# Designing a minibinder against a Vibrio DUF3316 domain-containing protein

Target sequence: MKRLLNLKTLLTITAASLSSMAFAGGYQWTTDEKTIEGHVVSSKAAAYREGLNMIMYFENLDSRQLSRFLTSQTDEADRSSVSIEDATVFVDEYLKRNGDIVYQPIMNVSYSYRSLISPDRQ

Starting binder sequence: DLKKAFKQLKKEVKLEIKDKEAYSKKQIKAYKKLLKAIEKGEKEYKGEDEVTIPVKDSDGEEHEFTLTDSASSPESIAIYLFADFFTKVLKKYQ

In silico complex, binder last:
């Protein structure tokens, strides 16, 4: 698996294949995904525990707090409409150059939000 | 190489402190202590790949939070530190 060599592309994967639009009154709804990398650790169990902690943290945030992490670069997003559709964690395992095997929890968050209908996409 | 992570953490904690509608007074106080600990860690930072930040909560209990330079973005580092801080400290003040 060559995927492990591209751990630096986190925010740039926003070309979401799950983005969809539905019109409701002058708003459009979008579904998108974001990948959030956790702490690299030496134990697989610790990686899953951190992943669970990240999921539980996100599930305790309100919409405006979620917007800071998920839609900060989407100016047209209604910050009060952001909600989590799903959050999952998988654990990447990889070999470091020094010979150590390490583990990293990766949380994938699927979320939805609404935005005003606008041609400006900044 | 954790310099950007320290800058991001300070920014995010200050935003949490401003969000008094989302947090109890004890939780805000805990975030203020976290901010002080982050600022101290930043001043003492000498380029290590891993830093441990001790934080004393409102009950006097000391907790340790670890930052590692693991190719994660500064935003990701903030999220997993906040998840750990929520679990160890904030949850009991809800």
């Amino acid at each position: 698996m060559k995927r492990l060599l591209n751990l630096k592309t986190l925010l740039t994967i926003t070309a979401a294949s799950l983005s969809s639009m539905a019109f409701a009154g002058g708003y459009q709804w979008t579904t998108d995904e974001k990948t959030i990398e956790g702490h690299v650790v030496s134990s697989k169990a610790a990686a899953y525990r951190e992943g669970l902690n990240m999921i539980m943290y996100f599930e305790n945030l309100d919409s405006r707090q979620l917007s800071r992490f998920l839609t900060s670069q989407t100016d047209e997003a209604d910050r009060s409409s952001v909600s989590i559709e799903d959050a999952t964690v998988f654990v990447d395992e990889y070999l470091k150059r020094n010979g150590d095997i390490v583990y990293q929890p990766i949380m994938n968050v699927s979320y939805s939000y609404r935005s005003l209908i606008s041609p400006d996409r900044q | 190489d954790l310099k950007k992570a320290f800058k991001q953490l300070k920014k995010e904690v200050k935003l949490e402190i401003k969000d008094k509608e989302a947090y109890s007074k004890k939780q805000i106080k805990a975030y203020k202590k976290l901010l002080k600990a982050i600022e101290k860690g930043e001043k003492e930072y000498k380029g290590e790949d891993e830093v441990t930040i001790p934080v004393k909560d409102s009950d006097g209990e000391e907790h340790e939070f670890t930052l590692t330079d693991s190719a994660s973005s500064p935003e990701s580092i903030a999220i997993y530190l906040f998840a750990d801080f929520f679990t160890k400290v904030l949850k009991k003040y809800q």

All structures and outcomes here are computed predictions, not experimental measurements.

Mutant 1. S72Q/F86L changes binder Ser72, which touches target Glu37, and Phe86, which lies against target Tyr57 and Asn60. The mutant is predicted to bind much more weakly than the starting design. No reliable pose emerges; lost aromatic surface or crowding by glutamine could be responsible.

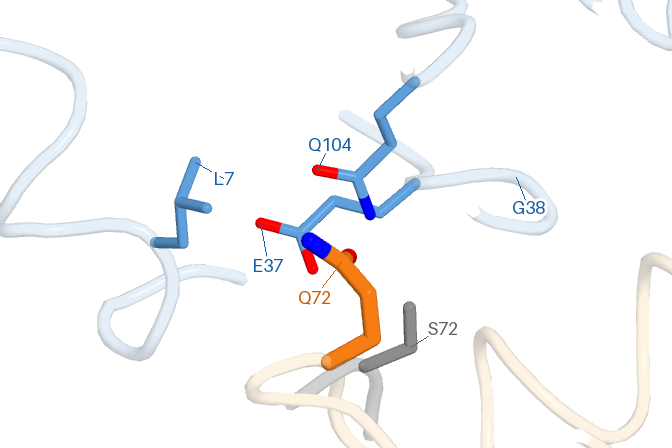
S72Q, overlaid on the earlier pose near target Glu37, Gly38 and Gln104, with the old side chain gray, the new one orange and target residues blue. Each close-up shows one of several predicted models, with close polar atoms joined by dashes; the text counts only contacts that most of the models share.

Mutant 2. Y80H/A83F alters the binder's third helix, where Tyr80 meets target Gly38, His39, Glu50 and Met54, and Ala83 meets target Asn53, Met54 and Tyr57. Predicted binding is far weaker. The complex cannot be modelled with confidence, perhaps because histidine covers less surface or phenylalanine overfills the alanine's space.

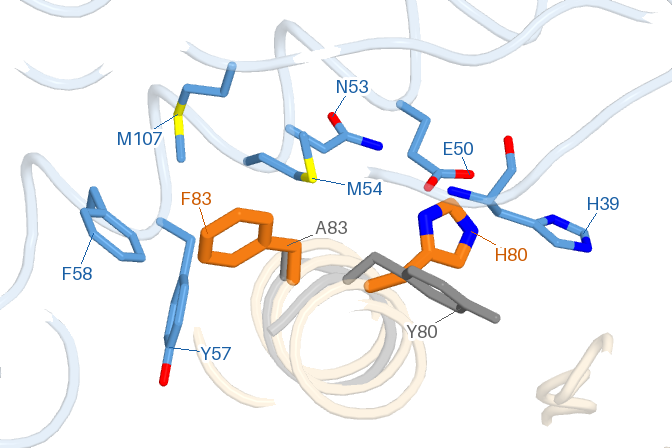
Y80H/A83F, overlaid on the earlier pose near target His39, Glu50, Met54 and Tyr57.

Mutant 3. L15Y/S72V replaces Leu15, resting against target Arg68, and Ser72, beside target Glu37. This pair is predicted to bind more weakly. Both new residues keep those partners, but the binder loses contacts with target His39, Val40 and Asn60, suggesting that the added bulk shifts it.

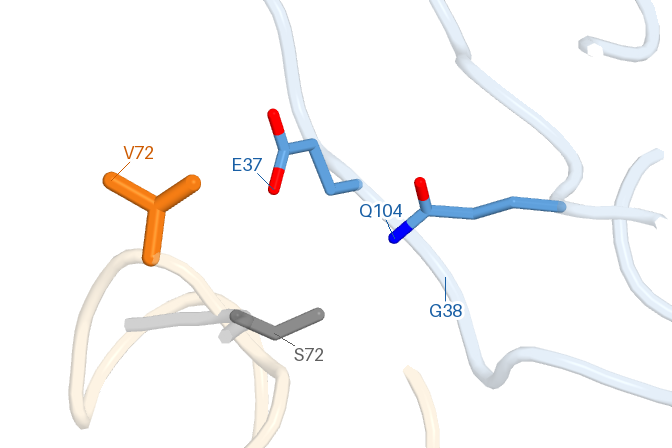
S72V beside target Glu37, Gly38 and Gln104.

Mutant 4. E12Q/S76N changes Glu12, salt-bridged to target Arg68, and Ser76, which touches target Glu37. The model predicts weaker binding. Gln12 now meets target Phe69 and Asn76 meets target Ile36. Binder Asp19 picks up a salt bridge to that arginine, so the poorer fit may lie at position 76.

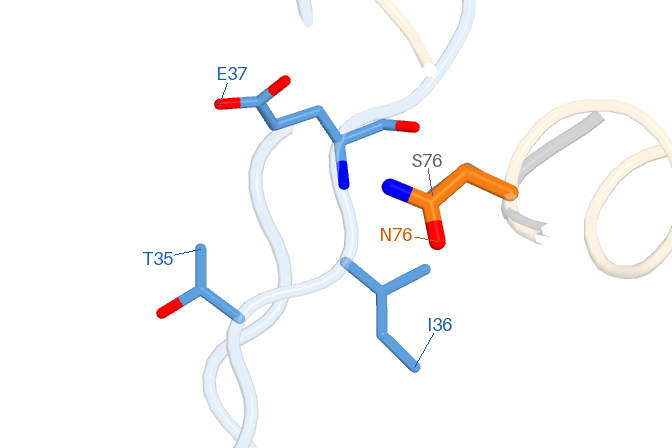
S76N beside target Thr35, Ile36 and Glu37.

Mutant 5. E21D/F86W changes Glu21, which has no lasting target contact, and Phe86, against target Tyr57 and Asn60. It is predicted to bind more tightly and becomes the best design so far, with both mutations carried forward. Trp86 keeps both partners and also reaches target Met56, while Asp21 stays off the interface. The larger ring plausibly covers more of the target helix, although neither mutation is tested alone.

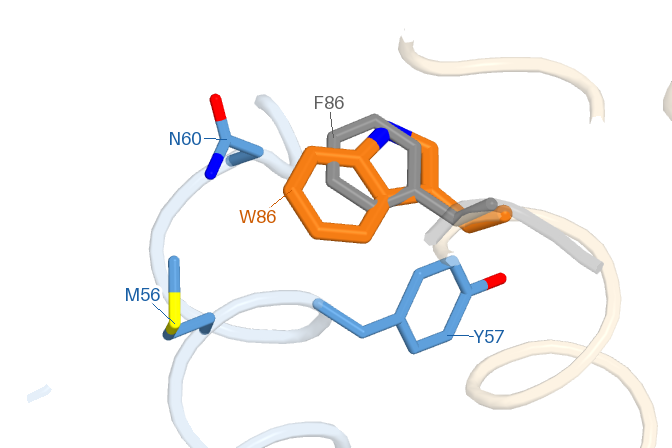
F86W beside target Met56, Tyr57 and Asn60.

Mutant 6. L67Y/Y80E replaces Leu67, which grazes target His39, and Tyr80, now against target Gly38 and His39. Binding is expected to be much weaker than for mutant 5. No dependable pose is found. Glutamate removes a ring and may bring negative charge near target Glu50, though Tyr67 could also interfere.

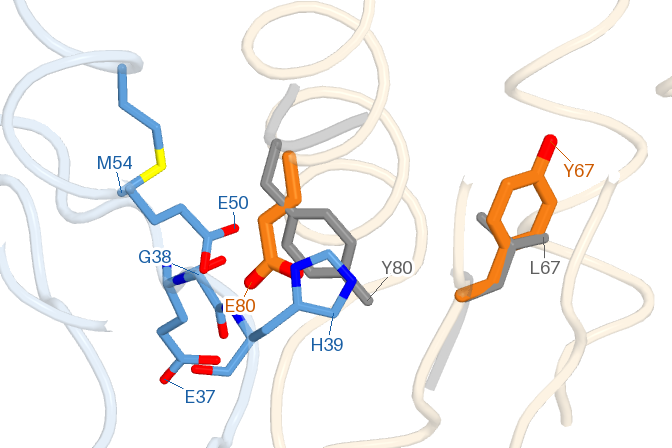
L67Y/Y80E, overlaid on the earlier pose near target Gly38, His39 and Glu50.

Mutant 7. E12V/I79V changes Glu12, the salt-bridge partner of target Arg68, and Ile79, nestled among target Ile36, Phe58 and Phe69. Predicted binding is essentially unchanged, so mutant 5 is retained. Val12 touches target Phe69, and Val79 keeps its hydrophobic neighbors and adds target Met54. The salt bridge seems dispensable, or its loss is offset by new packing.

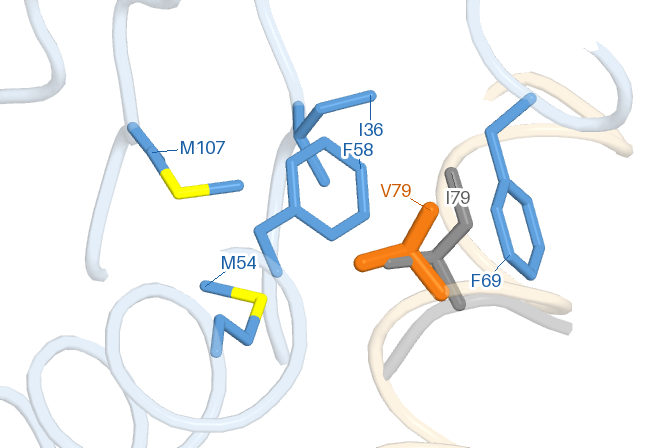
I79V among target Ile36, Met54, Phe58 and Phe69.

Mutant 8. Y23F/S72N replaces two hydrogen-bonding residues: Tyr23 bonds to target Gln65, and Ser72 now bonds to the backbone of target Gly38. The pair is predicted to bind far more weakly. Phe23 only brushes target Gln65, and Asn72 hardly reaches target Glu37. Losing either hydroxyl, or both, probably explains the drop.

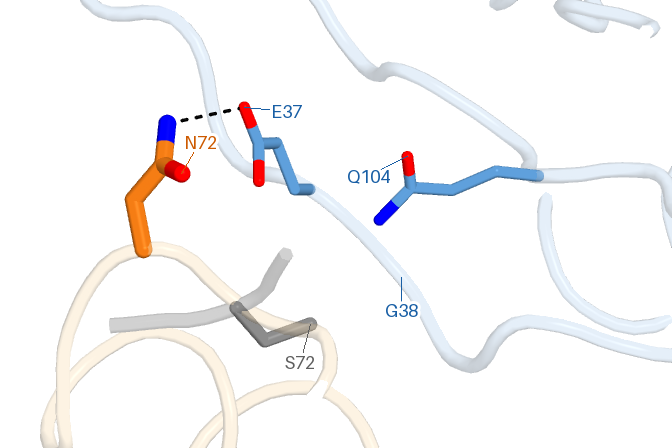
S72N near target Glu37, Gly38 and Gln104.

Mutant 9. D19T/L67V changes Asp19, close to the like-charged target Asp62, and Leu67, at the edge of target His39. The prediction is much weaker binding. Thr19 touches target Gln65, Val67 makes no lasting contact, and binder Thr66 loses its backbone hydrogen bond to target His39. Relieving repulsion ought to help, so a disturbed binder strand may be the cause.

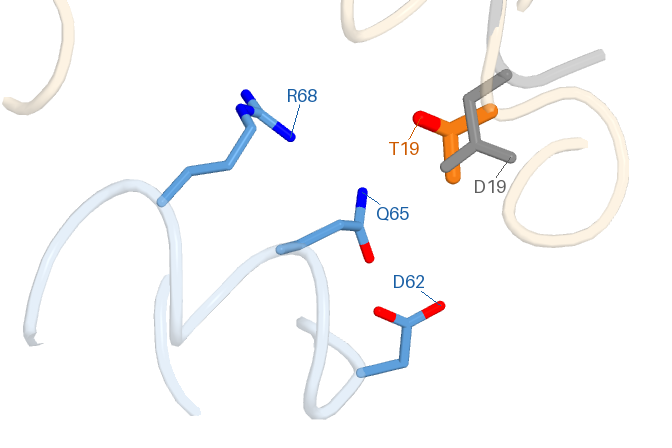
D19T near target Asp62, Gln65 and Arg68.

Mutant 10. Y23F/A83L changes Tyr23, hydrogen-bonded to target Gln65, and Ala83, against target Met54 and Tyr57. Modelled binding weakens sharply. The binder's placement becomes uncertain. Leucine may be too large to sit against the target helix, but the missing tyrosine hydroxyl could also contribute.

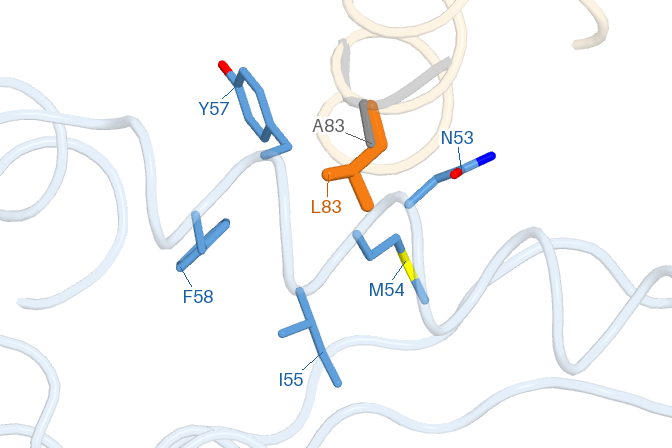
A83L, overlaid on the earlier pose near target Asn53, Met54 and Tyr57.

Mutant 11. A22Y/S76M enlarges Ala22, which skims target Gln65, and Ser76, which touches target Glu37 and hydrogen-bonds to its backbone. This mutant is predicted to bind much more weakly. It gives no trustworthy pose. Methionine cannot reproduce the serine's hydrogen bond, and either larger side chain might crowd the interface.

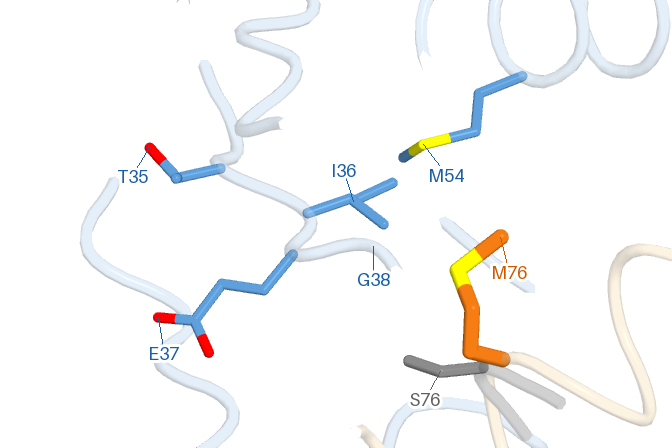
S76M near target Ile36, Glu37, Gly38 and Met54.

Mutant 12. E75D/Y80F shortens Glu75, which has no persistent target contact, and removes the hydroxyl from Tyr80, beside target Gly38 and His39. Predicted binding becomes far weaker. Asp75 remains out of contact, and Phe80 lies against target His39 and Glu50. The contacts do not explain so large a loss; the hydroxyl may matter, or aspartate may destabilize the binder helix.

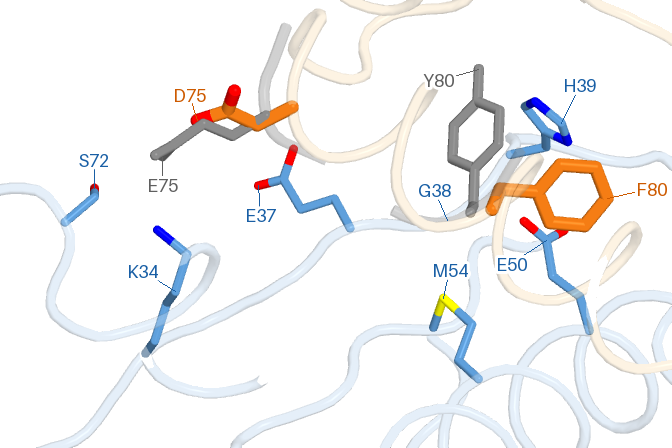
E75D/Y80F near target Glu37, Gly38, His39 and Glu50.

Mutant 13. S76K/Y80T replaces Ser76, bonded to the backbone of target Glu37, and Tyr80, against target Gly38 and His39. Much weaker binding is predicted. The model cannot settle on a pose. Lysine complements glutamate in charge but may be too long here, while threonine offers little of tyrosine's surface.

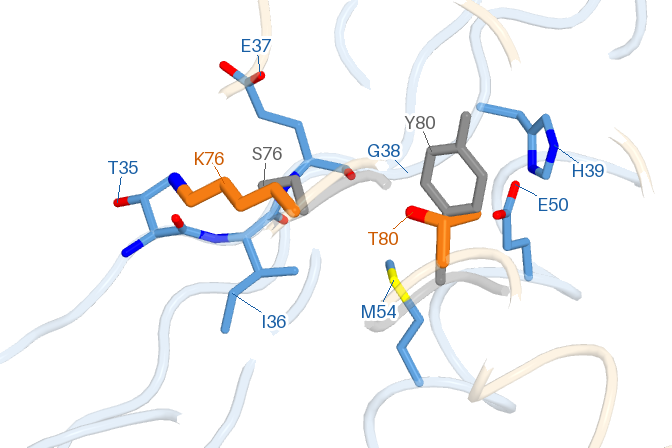
S76K/Y80T, overlaid on the earlier pose near target Glu37, Gly38 and His39.

Mutant 14. L81V/F82M changes Leu81, which makes no regular target contact, and Phe82, against target Tyr57 and Phe69. The mutant is predicted to bind more tightly, so both mutations are kept in the new best design so far. Val81 stays off the interface, and Met82 touches only target Tyr57. Binder Thr68 replaces Thr66 in hydrogen-bonding to target His39, and the backbone of binder Ala71 gains a bond to target Gln104. The smaller side chains may let the binder settle more comfortably, though their contributions cannot be separated.

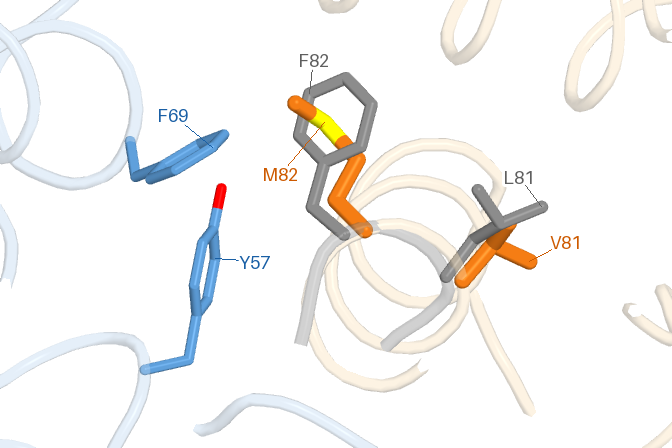
L81V/F82M with target Tyr57 and Phe69.

Mutant 15. A71P/S76N changes Ala71, whose backbone bonds to target Gln104, and Ser76, now bonded to both the backbone and side chain of target Glu37. It is predicted to bind more weakly than mutant 14. Pro71 merely touches target Gln104, Asn76 again meets target Ile36, and binder Ser72 loses its bonds to target Gly38 and Gln104. Proline's missing backbone NH and asparagine's extra length could each disrupt this network.

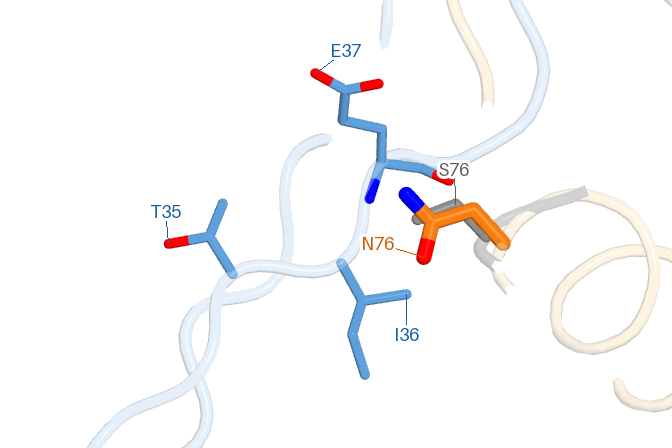
S76N beside target Thr35, Ile36 and Glu37.

Mutant 16. S76N/A83M changes Ser76, bonded to target Glu37, and Ala83, against target Met54 and Tyr57. Expected binding is far weaker. No convincing pose remains. Since mutant 15 keeps a pose with Asn76, crowding by Met83 is a likely contributor.

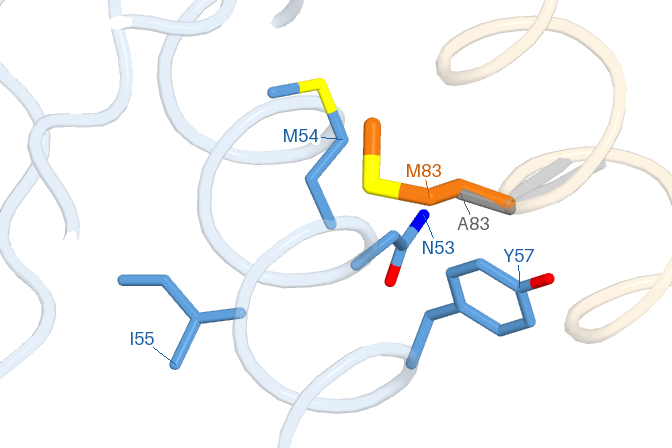
A83M, overlaid on the earlier pose near target Asn53, Met54 and Tyr57.

The best design overall is mutant 14, carrying E21D/L81V/F82M/F86W. It is predicted to bind much more tightly than the starting design, with a confidently modelled interface.

Final binder sequence: DLKKAFKQLKKEVKLEIKDKDAYSKKQIKAYKKLLKAIEKGEKEYKGEDEVTIPVKDSDGEEHEFTLTDSASSPESIAIYVMADFWTKVLKKYQ

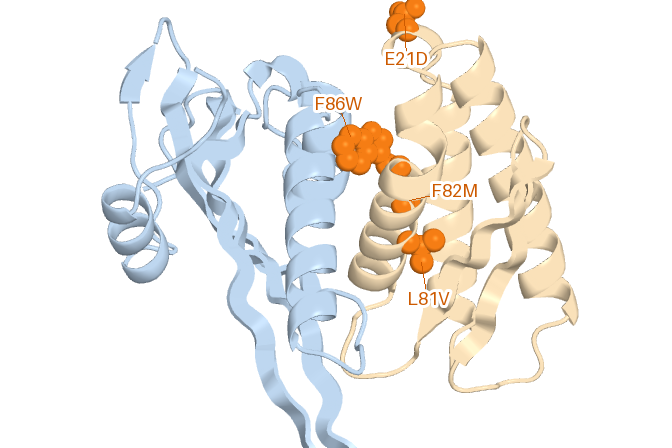
The final complex, with the target pale blue, the binder pale orange and the side chains that differ from the start as orange spheres.

The predictions favor an interface built around the binder's third helix. It needs a branched hydrophobic residue at 79, isoleucine or valine, for target Ile36, Phe58 and Phe69, and tyrosine at 80 against target Gly38 and His39. Methionine at 82, a small alanine at 83 and a broad tryptophan at 86 suit the surface around target Tyr57.

Along the target's Glu37–Gly38 strand and Gln104, the predictions favor small hydrogen-bonding groups: binder Ser72, Ser76 and the backbone of Ala71. Binder Tyr23 adds a bond to target Gln65, and binder Glu12 and Glu16 pair with target Arg68, although position 12 appears more tolerant. Because mutations come in pairs, each preference is an inference, but the models argue against enlarging positions 72, 76 or 83, replacing either Tyr23 or Tyr80, and altering Leu67.